The target was a bacterial glutathione S-transferase family protein: MTENIILWGATTGRAMRAHWVLQEFSLPYETKPIGPRTGETQTAEYLAINPKGKVPTLQHGDLILTESVAILGYVTQNFDTPPDFFVPYDRYGKARLDEWSAFIAMELDAHSLYTMRRHGDLHKIYGRAPMAVDSAKEYFLKQFNAVIPGVLESQPYLMGDVLSSADILLLTCIDWALSYKIELSPLALGYQQRLHARKAYQDAYRLCYLTD

The starting design was a 93-residue minibinder: SNSENDTDDQQFVKGMILMFLQSLVEAIKQLMAKIENSGMDEGMKQLALKLLAAALEEAKKLLKVAEKNGNVDKKKLRDVLKAQQFAADKLAQ

The site was mostly helical. The binder's first helix ran from target residues R37, R117 and D121, past W176 and Y205, to Q193 and H196. Its third helix lay against the target's Q202 and R206 and the loop from L210 to D212.

Nothing here was measured: all structures and effects on binding were computed. Each round mutated the running best, which at first was the starting design.

## Round 1: E4W

The binder's E4 sat in a loop near the N-terminus, with no lasting hold on the target. Replacing it with tryptophan was predicted to be harmless but no help, and the starting design stayed. The new ring rested against target R37 and I125, so extra contact at this edge apparently counted for little.

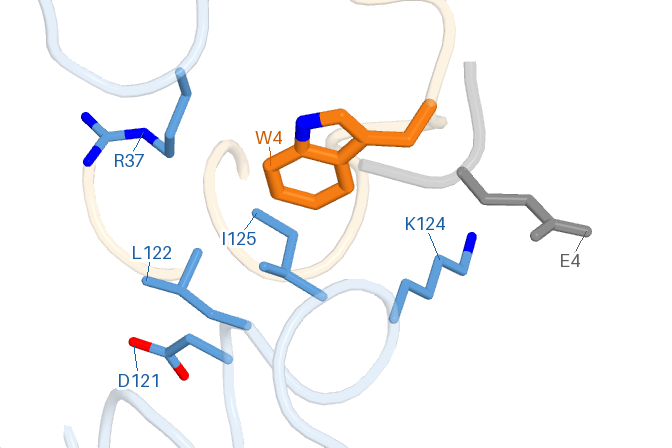
E4W near target R37 and I125, with the old side chain in gray, the new one in orange and target residues in blue. The close-ups each come from a single predicted structure, whose polar contacts are dashed; the description keeps to bonds found in a majority of the models.

## Round 2: F20M+S23N

In the first helix, F20 nestled among target Y201, Q202 and Y205, while S23 hydrogen-bonded to target Q193 and H196. The double mutation was strongly disfavored by the calculation and was dropped. The binder could no longer be placed reliably. Flexible methionine may have been a poor substitute for a ring between tyrosines, but the two mutations were not separated.

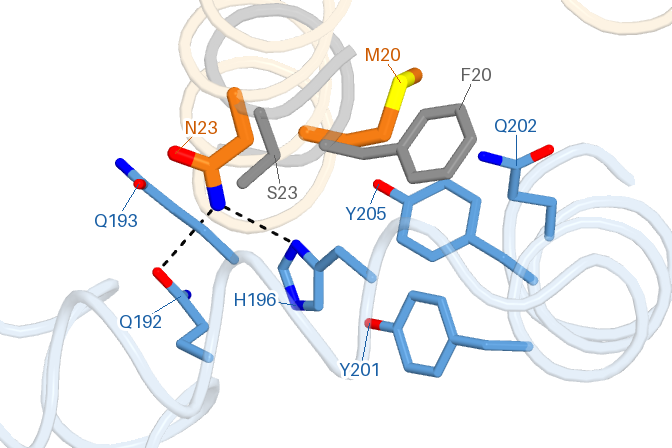
F20M+S23N with target Q193, H196, Y201, Q202 and Y205.

## Round 3: D9I

Early in the same helix, D9 lay against target R37 and formed a salt bridge with target R117. With isoleucine there, the design was predicted to bind much more weakly and was set aside. I9 still touched R37, but the salt bridge was gone. A spot flanked by arginines probably called for a negative charge.

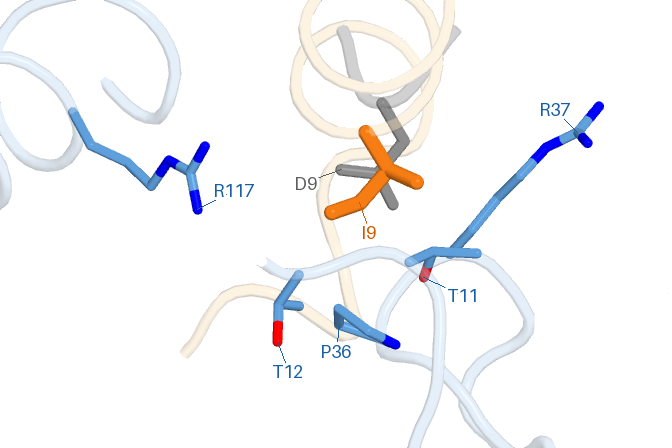
D9I with target P36, R37 and R117.

## Round 4: L81K

On the third helix, L81 leaned on target Q202 and R206. The lysine variant underperformed badly in silico, so leucine remained. K81 only grazed Q202, and the binder's F20 and Q84 lost their contacts with that residue too, as did D9 with target R37. Putting a positive charge beside R206 likely unsettled a patch better suited to nonpolar packing.

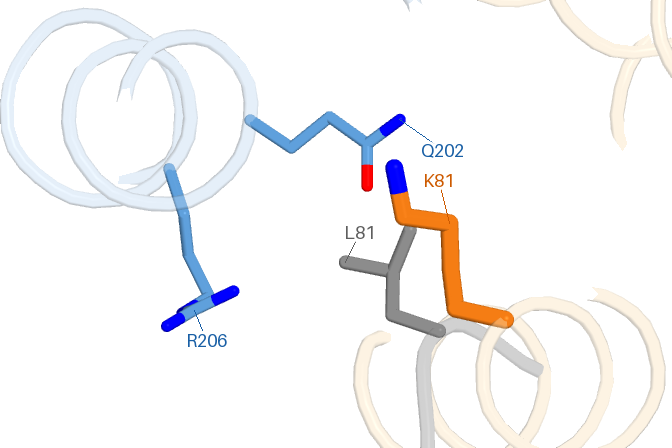
L81K beside target Q202 and R206.

## Round 5: M19R+F20Y

The binder's M19 stretched across target D175, L178, S179, Q192 and H196, next to F20 in its tyrosine-lined niche. Mutating both was predicted to be very harmful, and neither change was kept. No trustworthy arrangement of the complex emerged. Burying a charge or an extra hydroxyl could have been costly, and either or both might have been responsible.

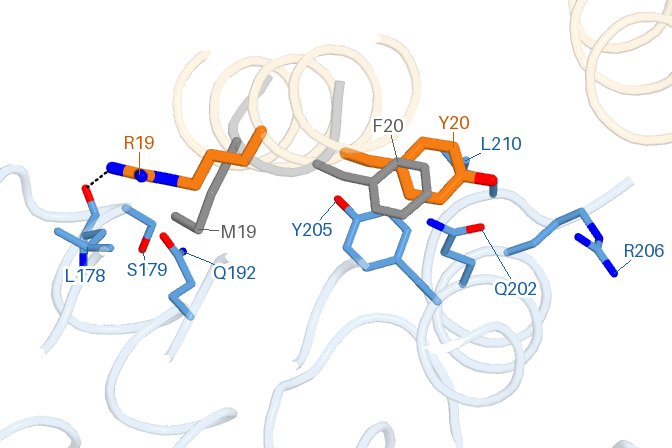
M19R+F20Y with target L178, S179, Q192, Q202 and Y205.

## Round 6: M19L+Q84S

This round put leucine at that broadly contacting position 19 and shortened the third helix's Q84, which hydrogen-bonded to target Q202. The calculation neither favored nor disfavored the pair, and the running best stood.

L19 reached only target D175 and L178, and S84 had no stable partner. Elsewhere, some contacts lapsed while the binder's L77 and R78 engaged the target loop around L210, so gains and losses may have cancelled.

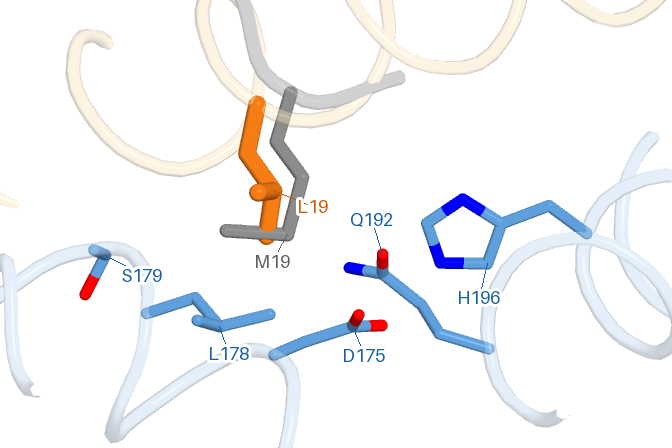
M19L among target D175, L178, S179, Q192 and H196.

## Round 7: D8P+K82D

D8, near the start of the first helix, touched target D121, whereas K82 on the third helix had no regular contact. The variant was predicted to bind more tightly and became the running best.

P8 rested on target D121 and L122, while D82 found no steady partner in this model. Proline fits well at the start of a helix, and here it may have relieved repulsion between aspartates while adding nonpolar contact. This round alone could not divide the credit.

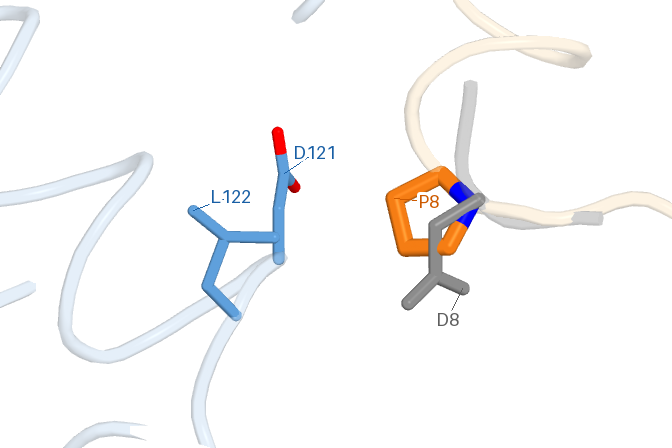
D8P against target D121 and L122.

## Round 8: D9T

The binder's D9, still touching target R37 and paired with R117, was next changed to threonine. The calculation strongly disfavored this, and aspartate was retained. T9 hydrogen-bonded to the backbone of target P36 in place of the arginine contacts. Both a nonpolar and a neutral polar replacement had now fared poorly, suggesting that the charge mattered.

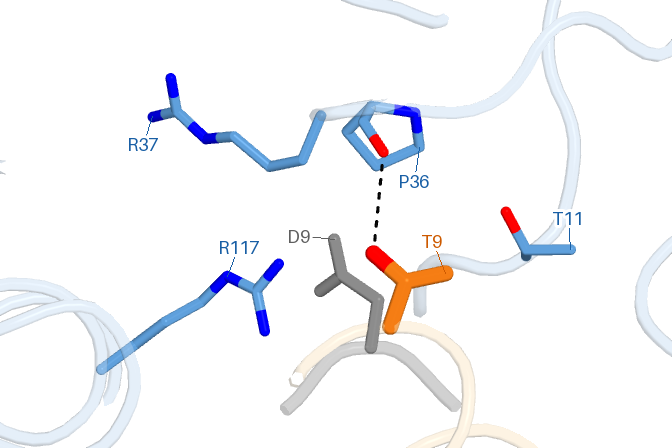
D9T near target P36, R37 and R117.

## Round 9: L81I

L81, lying on target Q202 and R206, was exchanged for its isomer. Isoleucine outperformed leucine in silico and was carried forward with D8P+K82D.

I81 had the same partners, but contacts shifted around it. The binder's M19, F20 and L77 gained packing against target Q192, H196 and L210, respectively, while its D9, F12 and M16 gave up some contact. Branching closer to the backbone may have seated the helices more snugly.

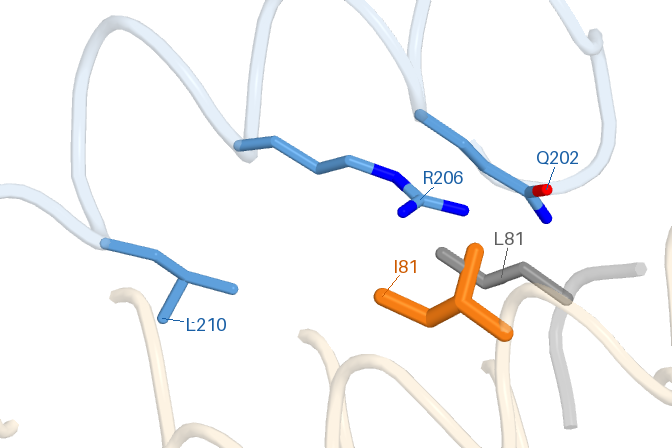
L81I with target Q202, R206 and L210.

## Round 10: M16H+S23N

Midway along the first helix, M16 touched target D175 and Y209, and farther on S23 hydrogen-bonded to target Q193 and H196. The double mutant was predicted to bind about as tightly as the running best and was not adopted.

H16 made hydrogen bonds to target D175 and Y201, and N23 to Q192 and H196. These bonds perhaps only repaid the cost of taking polar groups out of water. Tolerance of N23 here also cast suspicion on F20M in round 2, although the backgrounds differed.

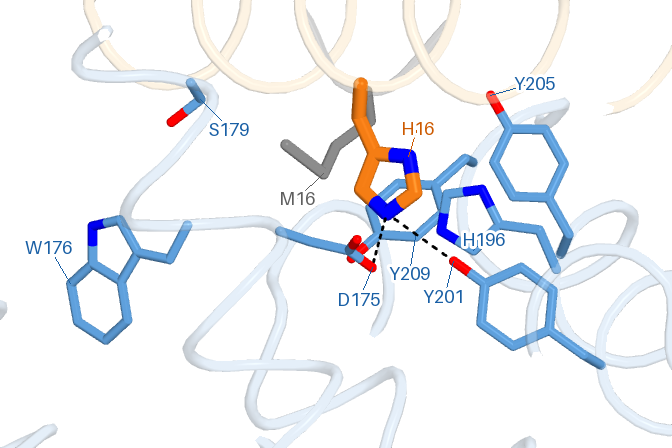
M16H among target D175, Y201, Y205 and Y209.

## Round 11: S23T+Q84Y

Both old residues were hydrogen-bonding partners, S23 for target Q193 and H196, and Q84 for target Q202. Together the mutations were predicted to be helpful, and both entered the running best.

T23 preserved serine's hydrogen bonds and added packing against Q193. Y84 lay against Q202 instead of bonding to it, and the binder's D9 gained a salt bridge with target R37. The extra methyl, the ring or both may have improved the fit.

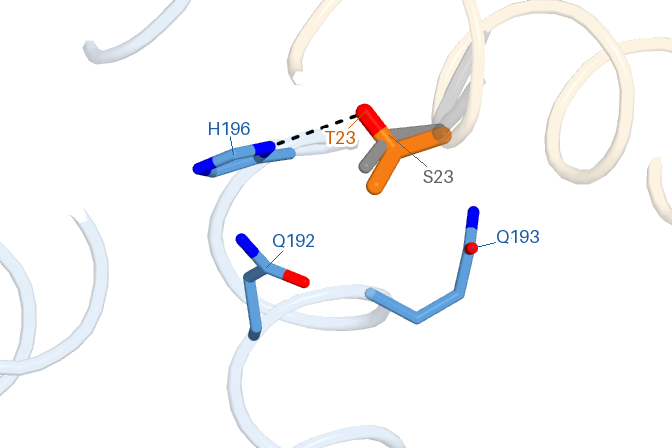
S23T beside target Q192, Q193 and H196.

## Round 12: D82K

By now the binder's D82 formed a salt bridge with target R206. Restoring the original lysine was predicted to be harmless, with no gain, so D82 stayed. K82 made no persistent contact. The bridge therefore seemed to be worth little, which pointed to D8P as the likelier source of the gain in round 7.

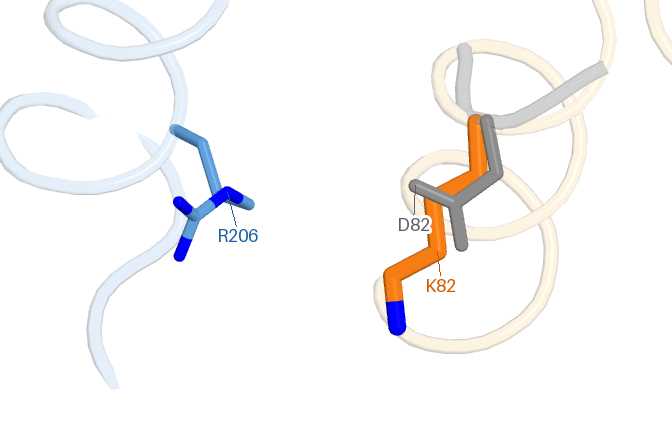
D82K next to target R206.

## Round 13: A27T+R78V

A27 on the first helix just brushed target Q193. R78 on the third lay against target L210, hydrogen-bonded to its backbone and paired with D212. The variant performed on a par with the running best in silico and was not kept.

T27 settled against Q193, while V78 retained only the packing on L210. Either arginine's polar contacts were dispensable, or changes elsewhere made up for them.

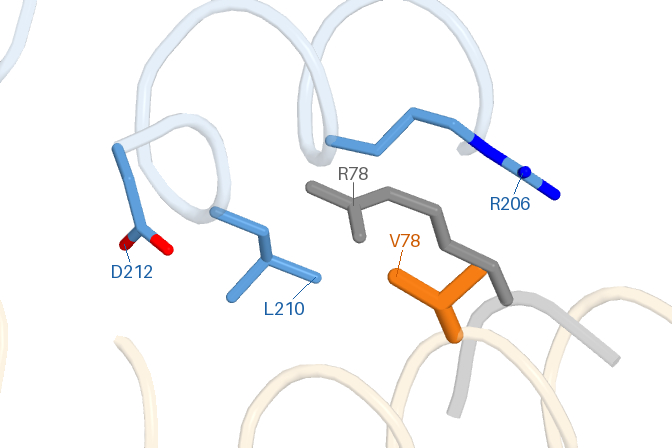
R78V with target R206, L210 and D212.

## Round 14: Q30L

Q30, farther along the first helix, scarcely reached target Q193. Leucine made no appreciable difference to predicted binding, and glutamine remained. L30 had the same glancing contact, so this position was probably too peripheral for a nonpolar side chain to pay off.

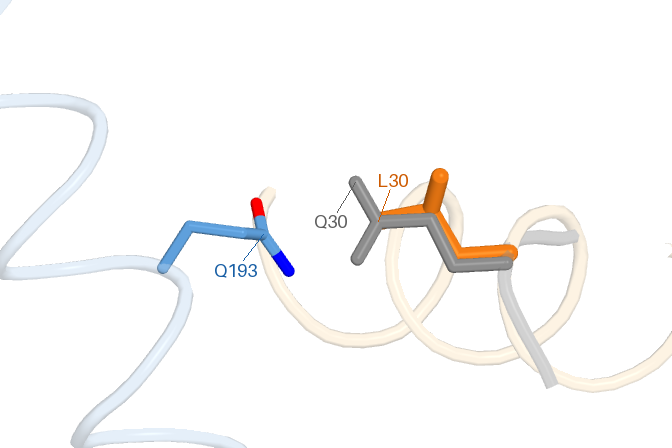
Q30L near target Q193.

## Round 15: M19V+D82A

The binder's M19 again spanned the target surface from D175 to H196, and D82 was paired with target R206. Shrinking both was predicted to be harmless but not helpful, leaving the running best unchanged.

V19 kept contact with target D175, L178 and S179, apparently enough, while A82 had no steady partner. The binder's D9 also traded its salt bridges for contacts with target P36 and the backbone of R37. Those bridges alone thus did not fully explain the preference for aspartate.

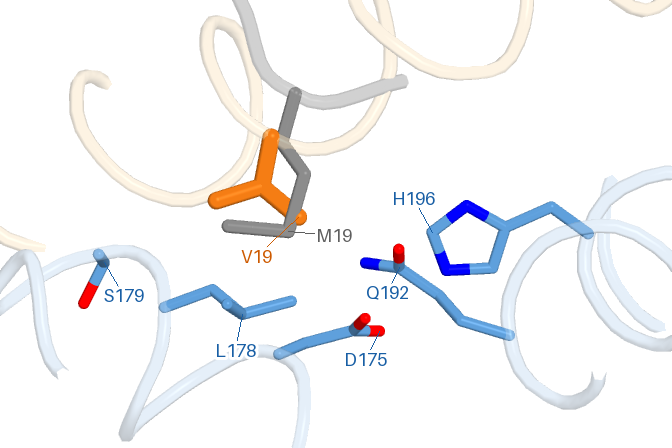
M19V among target D175, L178, S179, Q192 and H196.

## The overall best

The best design came from round 11 and carried D8P+S23T+L81I+K82D+Q84Y: SNSENDTPDQQFVKGMILMFLQTLVEAIKQLMAKIENSGMDEGMKQLALKLLAAALEEAKKLLKVAEKNGNVDKKKLRDVIDAYQFAADKLAQ

It was predicted to bind far more tightly than the starting design, and its interface was modelled with confidence.

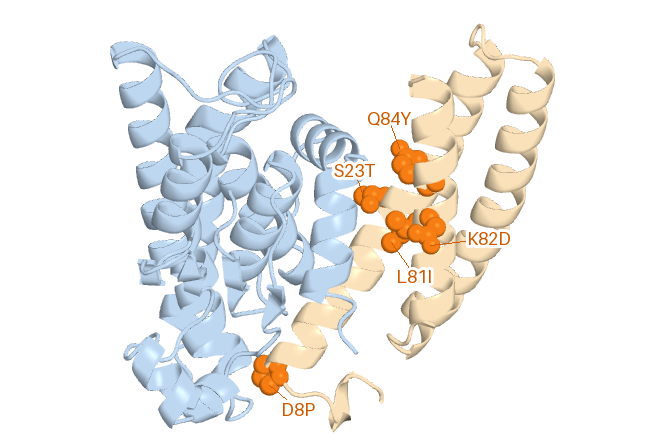
The final complex, with the target in pale blue, the binder in pale orange and side chains that differ from the start as orange spheres.

So what did this target want from a binder? The predictions favored a first helix with a nonpolar face, formed by F12, V13, M16, I17, M19 and F20, laid across the target's W176, Y205, Y209 and their neighbors. At one end they favored proline at binder position 8 and aspartate at 9, near target R37 and R117. On the third helix they preferred isoleucine at 81, against target Q202 and R206. A hydrogen-bonding threonine at 23 and a tyrosine at 84 were favored as a pair.

Binder positions 4, 30 and 82 were indifferent to the changes tried. Within double mutations, the predictions also tolerated histidine at 16, smaller nonpolar residues at 19 and valine at 78. They argued against losing the acid at 9, placing lysine at 81, and either combination that replaced F20, one of which also put arginine at 19.